Target: the N-terminal E2 ubiquitin-conjugating enzyme from Bilateria.

Target sequence: MSSKSPSERRLHKELMSLIKEPPPGVTIDTESVQQNLSEWKINIKGFEGTLYEGEDFQLLFKFNNKYPFDSPEVTFIGTNIPVHPHVYSNGHICLSILTEDWSPALSVQSVCLSIASMLSSCREKKRPPDNTIYVKTCNKNPKKTKWWYHDDSV

Starting binder sequence: MKKKKKKKKRKKLLKVHLEILDMLLRLIEKKLEKYSKEETKEFRKELKKLEIKAKRKERKSDDNSINPINVQKILKLFLNFVKEEKKKKQ

Predicted complex (target, then binder):
Amino acid sequence: MSSKSPSERRLHKELMSLIKEPPPGVTIDTESVQQNLSEWKINIKGFEGTLYEGEDFQLLFKFNNKYPFDSPEVTFIGTNIPVHPHVYSNGHICLSILTEDWSPALSVQSVCLSIASMLSSCREKKRPPDNTIYVKTCNKNPKKTKWWYHDDSV
Amino acid sequence: MKKKKKKKKRKKLLKVHLEILDMLLRLIEKKLEKYSKEETKEFRKELKKLEIKAKRKERKSDDNSINPINVQKILKLFLNFVKEEKKKKQ
């Protein structure tokens, strides 16, 4: 019997590549990854000259056993979630390569490069226009009508 | 005055832009290793055009920092190449 699945072999390969050639401003917590290969914590810095200069963010990548044929689940986590038109306040990211445009030809490095580019191109710190509704409906197991009743937030 | 510091910051941002672009191109190059040179010839030609265009815009523009269209455009060009090569093997 094999101790490594094809998904695990792919993830080990990507981990080594990420360590050897990290995208600019991107670092991975290698100790936590070796303890749980299916969940990666990746730190990403805001570049000088961007709206995020001096900020530090953390991404959580979750992989199921069909990776890379299934996309990773990727969210910002922690106390500093970037304010961006494609980033919800709960850390969810609106990026097509994470959903309908995902392909096994992409990688964790591809995703990190895309997110770094997305942050660095931002011209205005705003949440998505549907943020309040999205966070409400996404956080609750849906459709219980609660979004219109999510208090008198003035 | 403060123009010297602003120019230095813009220079650093442009350097990071080029690093992101160069890393993306290296990542794609590694992915292309499983194809022959003939299979990738036209794609590499298009990719080089995009690289040159992106680097020209970086030098030209004062306010435009990173061009996110170039990263997404390059990724989508690569994904389309992969999709088309997969069809040829059917």
């Amino acid at each position: 019997m094999s101790s490594k699945s094809p998904s695990e072999r792919r993830l080990h390969k990507e981990l080594m590549s990420l360590i050897k050639e990290p995208p600019p401003g991107v670092t991975i917590d290698t100790e936590s990854v070796q303890q749980n290969l299916s969940e990666w914590k990746i730190n990403i810095k805001g570049f000088e000259g961007t709206l995020y200069e001096g900020e530090d963010f953390q991404l959580l990548f979750k992989f199921n056993n069909k990776y890379p044929f299934d996309s990773p689940e990727v969210t910002f986590i922690g106390t500093n979630i970037p304010v961006h038109p494609h980033v919800y306040s709960n850390g969810h990211i609106c990026l097509s390569i994470l959903t309908e445009d995902w392909s096994p030809a992409l990688s964790v490095q591809s995703v990190c490069l895309s997110i770094a580019s997305m942050l660095s191109s931002c011209r205005e710190k705003k949440r998505p226009p549907d943020n309040t509704i999205y966070v409400k409906t996404c956080n609750k197991n849906p459709k219980k009508t609660k979004w219109w009743y999510h208090d008198d937030s003035v | 005055m403060k123009k010297k510091k602003k120019k230095k910051k813009r220079k650093k941002l442009l350097k990071v832009h080029l690093e992101i672009l160069d890393m993306l191109l290296r990542l794609i190059e590694k992915k292309l290793e499983k194809y022959s040179k003939e299979e990738t010839k036209e794609f590499r030609k298009e990719l080089k055009k995009l690289e040159i265009k992106a680097k020209r815009k970086e030098r030209k523009s004062d306010d435009n920092s990173i061009n996110p269209i170039n990263v997404q455009k390059i990724l989508k060009l690569f994904l389309n190449f992969v999709k088309e090569e997969k069809k040829k093997k059917q």

All structures and binding outcomes here are computed predictions, not experimental measurements.

## Positions 20, 27 and 79

Q: The parent is the best design so far, initially the starting binder. What happens when it takes Ile20 to Leu, Leu27 to Gln and Leu79 to Glu?

A: The mutant scores far below the parent and is dropped. Leu20 keeps target Phe47 but trades Pro24 for Ala116, Gln27 loses target Ser110, and Glu79 puts a charge against the target's nonpolar Leu106. Replacing greasy side chains with polar ones may be the cost, though no swap is isolated.

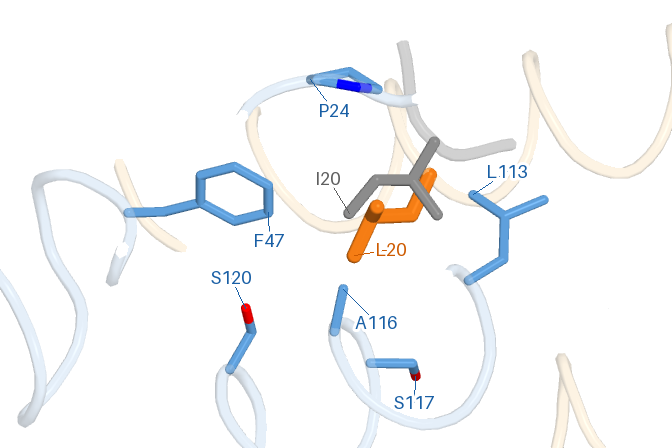
Ile20 to Leu near target Pro24, Phe47 and Ala116, with the old side chain gray, the new one orange and target residues blue. Each close-up shows one of several predicted models, with close polar atoms joined by dashes; a bond that most other predictions lack is treated as absent in the text.

## Positions 13, 30 and 71

Q: How do Leu13 to Ser, Lys30 to Tyr and Val71 to Thr fare together?

A: They score far below the parent. Ser13 still meets target Gly49, but with much less nonpolar surface. Tyr30 gives up the salt bridge to target Glu21, and binder Lys76 loses its bridge to Asp101. Thr71's new hydrogen bond to target Ser117 apparently cannot compensate.

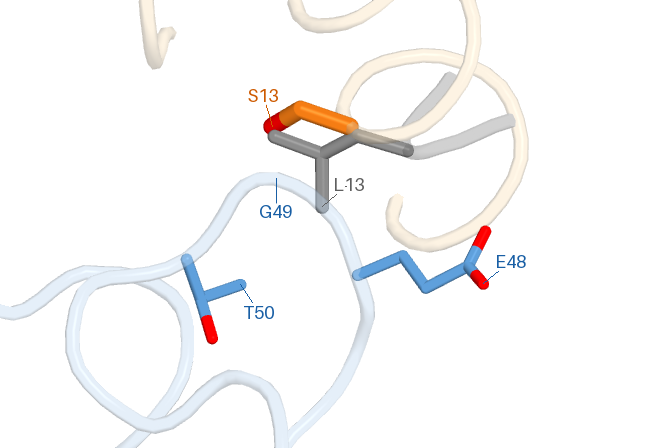
Leu13 to Ser beside target Glu48, Gly49 and Thr50.

## Positions 13, 23 and 79

Q: What about Leu13 to Ile, Met23 to Trp and Leu79 to His?

A: This mutant scores below the parent. Ile13 stays on target Gly49. Trp23 spreads across target Pro22, Pro23 and Pro24 but leaves Glu21, while His79 abandons target Leu106 to hydrogen-bond with Ser103. Either ring might fit awkwardly, but the contacts do not reveal a culprit.

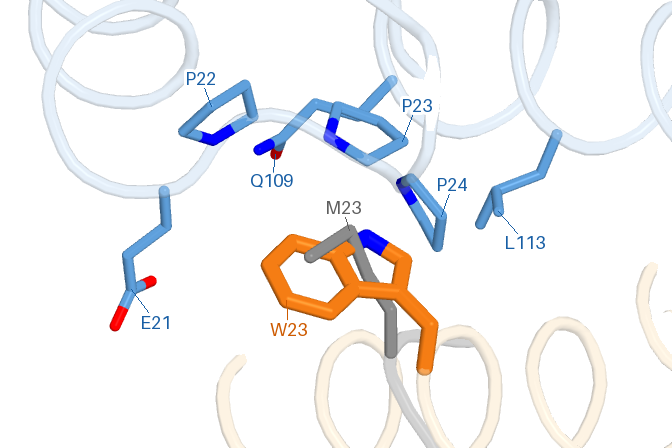
Met23 to Trp near target Glu21, Pro22, Pro23, Pro24 and Leu113.

## Positions 31 and 79

Q: What follows from Lys31 to Met with Leu79 to Ala?

A: The mutant scores level with the parent, which stays. Met31 removes a positive charge near target Arg10, but also loses the hydrogen bond to Ala105's backbone. Ala79 is too short to reach target Leu106. Either gains and losses cancel, or these contacts matter little.

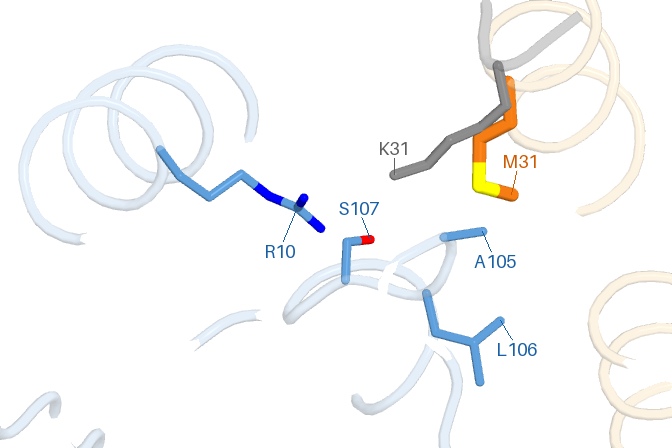
Lys31 to Met near target Arg10 and Ala105.

## Positions 17, 20 and 67

Q: How does the binder respond to His17 to Gln, Ile20 to Met and Asn67 to Gly?

A: It scores above the parent, and all three swaps carry forward. Met20, in the first helix, keeps target Pro24 and Phe47 and adds Leu113, Ala116 and Ser117. Its long, flexible chain seems suited to this largely nonpolar patch. Gln17 only brushes target Ser120 and Gly67 makes no lasting contact, so Met20 is the likeliest, though unproven, contributor.

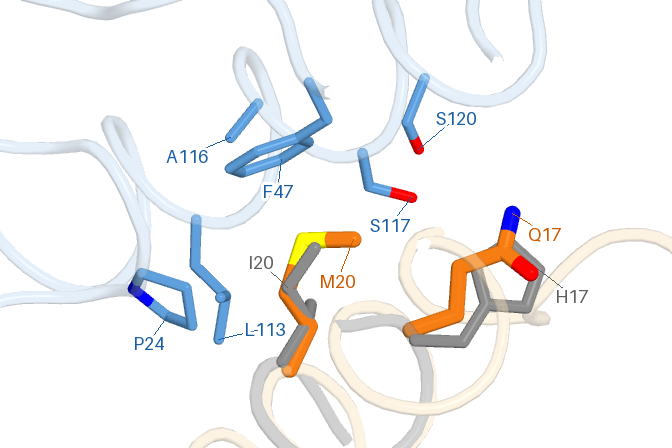
Ile20 to Met and His17 to Gln near target Pro24, Phe47, Leu113, Ala116, Ser117 and Ser120.

## Position 19

Q: Does Glu19 to Asp make a difference?

A: The mutant ties with the parent, so Glu19 remains. Both acids merely graze target Pro24, and shortening such a peripheral side chain probably changes little.

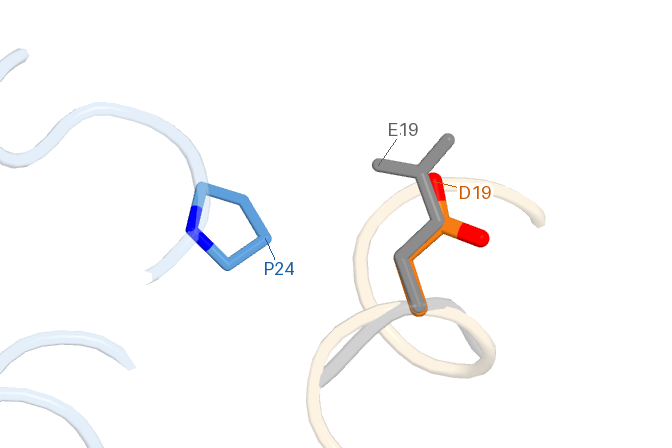
Glu19 to Asp beside target Pro24.

## Position 71

Q: What does Val71 to Glu do in the third helix?

A: It scores about even with the parent and is not kept. Valine rests against target Ser114 and Ser117, whereas glutamate hydrogen-bonds to Ser117. Serines can partner either kind of side chain, which may explain the even trade.

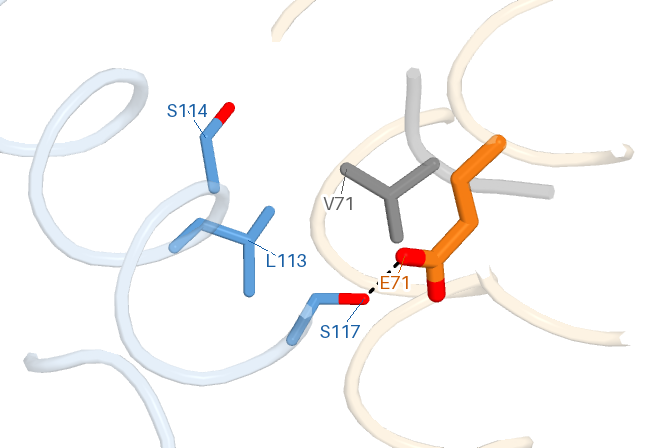
Val71 to Glu near target Leu113, Ser114 and Ser117.

## Position 79

Q: How does Leu79 to Phe fare alone?

A: It scores below the parent. The ring leaves target Leu106 and lies against Asp101, Trp102 and Ser103. Since alanine also lost Leu106 in a mutant that held level, the trouble may be accommodating a bulky ring along this partly polar loop.

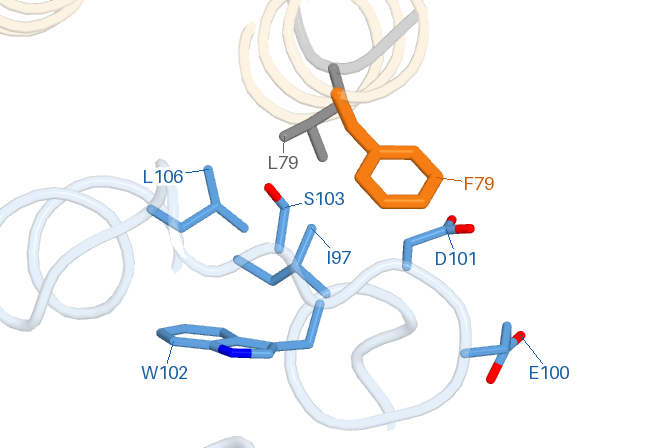
Leu79 to Phe near target Asp101, Trp102, Ser103 and Leu106.

## Positions 12, 68 and 76

Q: What comes of Lys12 to Arg, Pro68 to Glu and Lys76 to Glu?

A: The mutant scores on a par with the parent and is set aside. Arg12 preserves the salt bridge to target Glu48. Position 68 shifts from skimming target Arg123 to skimming Ser121, and Glu76 loses only faint contacts with target Ser96 and Asp101. Little of substance seems to change.

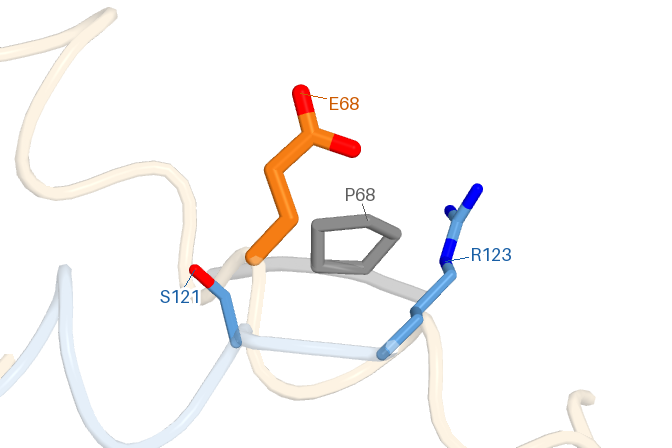
Pro68 to Glu near target Ser121 and Arg123.

## Positions 13 and 24

Q: What is the effect of Leu13 to Glu with Leu24 to Arg?

A: The mutant scores far below the parent, and its position on the target cannot be predicted reliably. In the parent, Leu13 lies on target Thr50 and Leu24 on target Leu113. Charging both nonpolar contacts plausibly disrupts the first helix's binding face, but there are no trustworthy new contacts to examine.

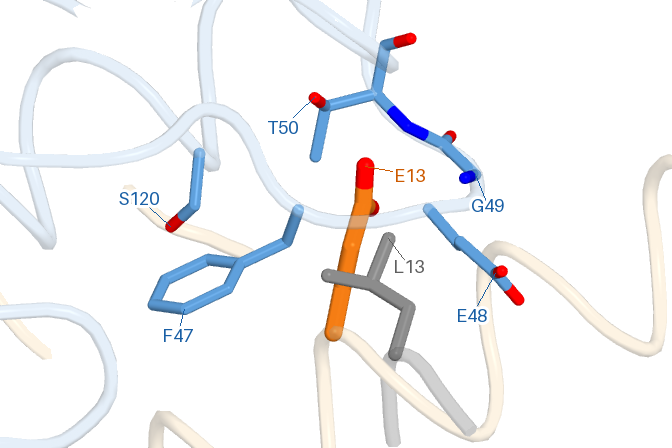
Leu13 to Glu near target Glu48, Gly49 and Thr50, with the mutant laid onto the parent's pose.

## Positions 13 and 78

Q: And Leu13 to Glu paired with Phe78 to Leu?

A: This pair scores below the parent. Glu13 makes only glancing contacts with the target's Glu48 to Thr50 loop and Ser120, and Glu48 may repel it. Leu78 no longer reaches target Ala105, and binder Val82 loses that contact too. The milder drop hints that Arg24 added to the previous mutant's loss.

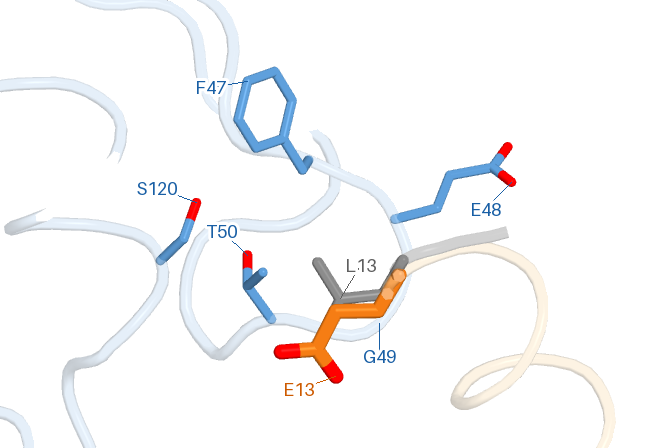
Leu13 to Glu beside target Glu48, Gly49, Thr50 and Ser120.

## Position 68

Q: What happens with Pro68 to Phe?

A: The mutant scores above the parent and replaces it. Proline hardly reached target Arg123, while phenylalanine packs against target Leu95, Ser117 and Met118 and makes a backbone hydrogen bond to Ser121. Nearby, binder Asp63 gains a salt bridge to Arg123, and binder Asn64 a backbone hydrogen bond to Ser121. This swap alone earns the credit. Glutamate here came with no gain, suggesting that the nonpolar ring matters more than removing proline.

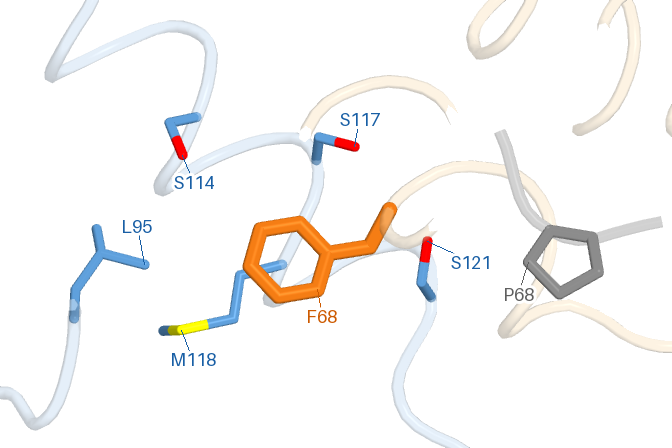
Pro68 to Phe near target Leu95, Ser117, Met118 and Ser121, with the old binder laid onto the new pose.

## Positions 31 and 64

Q: Where do Lys31 to Glu and Asn64 to Ile leave the binder?

A: It scores above the parent, and both swaps are kept. Glu31 stays on target Ala105 and ends the like-charge pairing with Arg10. Ile64 retains asparagine's packing and backbone hydrogen bond with target Ser121. Binder Gln17 now hydrogen-bonds to target Ser120 and Ser121, although Phe68 loses Leu95. Charge relief and the new bonds may both help, but neither swap is isolated.

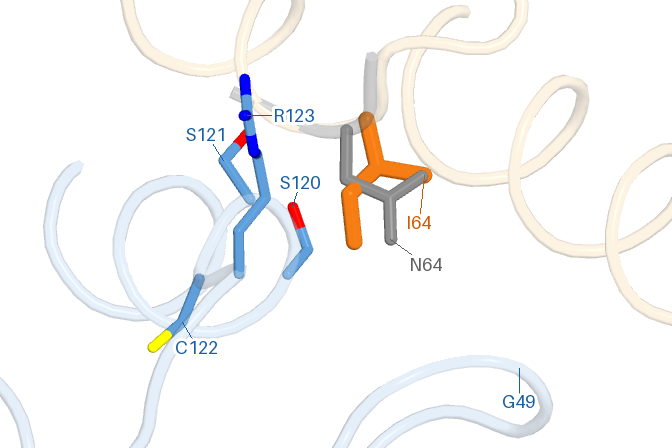
Asn64 to Ile near target Ser120, Ser121 and Arg123.

## Positions 13 and 31

Q: How do Leu13 to Ile and Glu31 to Tyr compare?

A: They score much the same as the parent, which stands. Ile13 keeps target Thr50 and adds Gly49, and Tyr31 still lies on target Ala105. Binder Lys9 loses its salt bridge to Glu53, perhaps offset as binder Val16 meets Pro24 and Phe68 regains Leu95. Position 31 apparently does not need an acid.

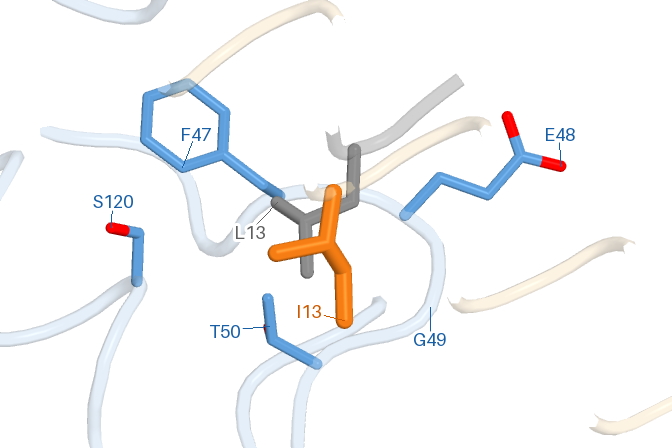
Leu13 to Ile beside target Gly49 and Thr50.

## Position 26

Q: What does the charge reversal Arg26 to Glu do?

A: The score is essentially unchanged, and Arg26 stays. The salt bridge to target Glu21 disappears, as does binder Met23's contact with that residue. The bridge may be worth little, as is common for ion pairs exposed to water.

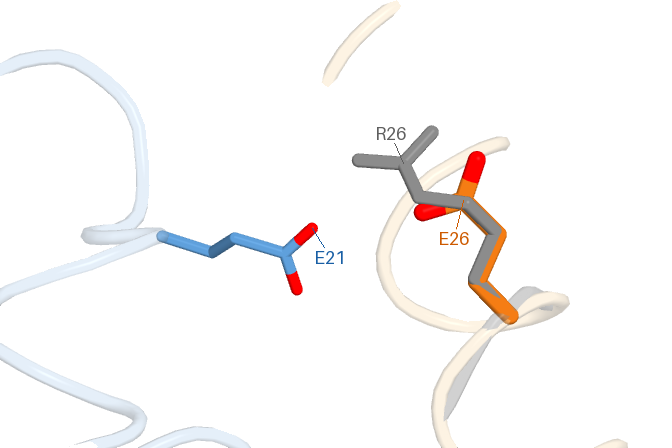
Arg26 to Glu beside target Glu21.

## Positions 13, 17 and 67

Q: What results from Leu13 to Lys, Gln17 to Tyr and Gly67 to Tyr?

A: The mutant scores below the parent and is discarded. Lys13 moves from target Thr50 to Glu48 and Gly49, and binder Lys9 loses its bridge to Glu53. Neither tyrosine holds a contact, so Gln17's hydrogen bonds to target Ser120 and Ser121 go unreplaced. These losses plausibly outweigh new packing elsewhere, such as binder Phe68 on target Phe47.

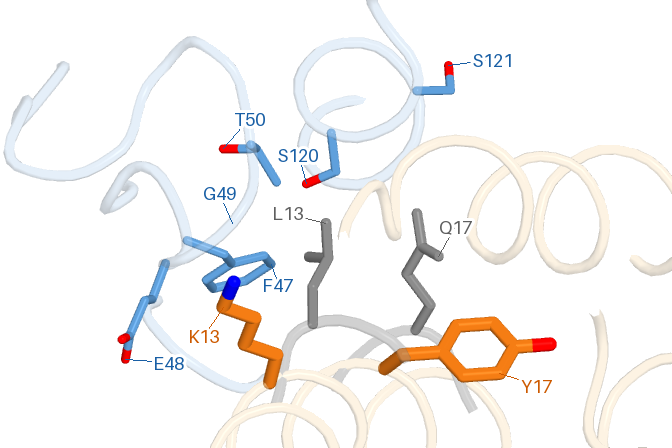
Leu13 to Lys and Gln17 to Tyr near target Glu48, Gly49, Thr50, Ser120 and Ser121.

## The overall best

Q: Which design comes out on top?

A: The one carrying His17 to Gln, Ile20 to Met, Lys31 to Glu, Asn64 to Ile, Asn67 to Gly and Pro68 to Phe. It scores far above the starting binder, and its interface is predicted with confidence.

Final sequence: MKKKKKKKKRKKLLKVQLEMLDMLLRLIEKELEKYSKEETKEFRKELKKLEIKAKRKERKSDDISIGFINVQKILKLFLNFVKEEKKKKQ

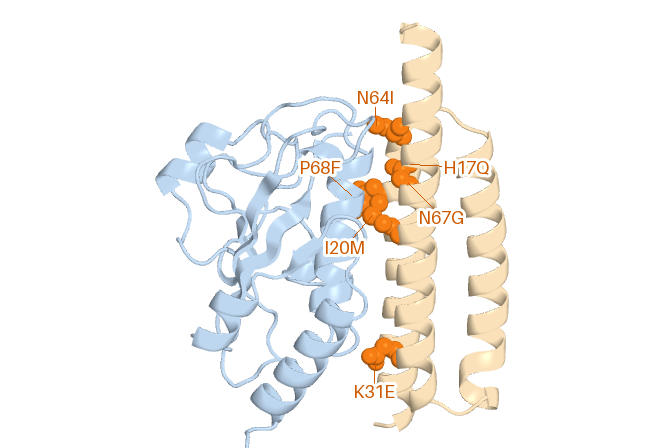
The final complex, with the target pale blue, the binder pale orange and side chains that differ from the start as orange spheres.

## What this target wants

Q: What do the predictions favor in a binder?

A: They favor a nonpolar face on the binder's first helix. Flexible Met20 spans target Pro24, Phe47, Leu113 and Ala116, flanked by Val16 on Phe47, Met23 and Leu24 on Leu113, and Leu27 on Gln109 and Ser110. Position 13 seems to suit leucine or isoleucine against target Thr50.

On the third helix, the clearest gain comes from an aromatic ring at 68 against target Ser117 and Met118. Binder Phe78 and Val82 cover target Ala105, and Leu79 meets Leu106.

Polar partners complete the modelled interface: binder Gln17 with target Ser120 and Ser121, the backbone at Ile64 with Ser121, Asp63 with Arg123, and Lys9 and Lys12 with Glu53 and Glu48. Binder positions 19, 26 and 71 tolerate the single swaps tried.

The predictions argue against a bulky ring at binder position 79. Less certainly, since these were only changed in combination, they disfavor polar or charged side chains at 13, 24 and 27, tyrosine at 17, a smaller residue at 78, and a positive charge at 31 near target Arg10.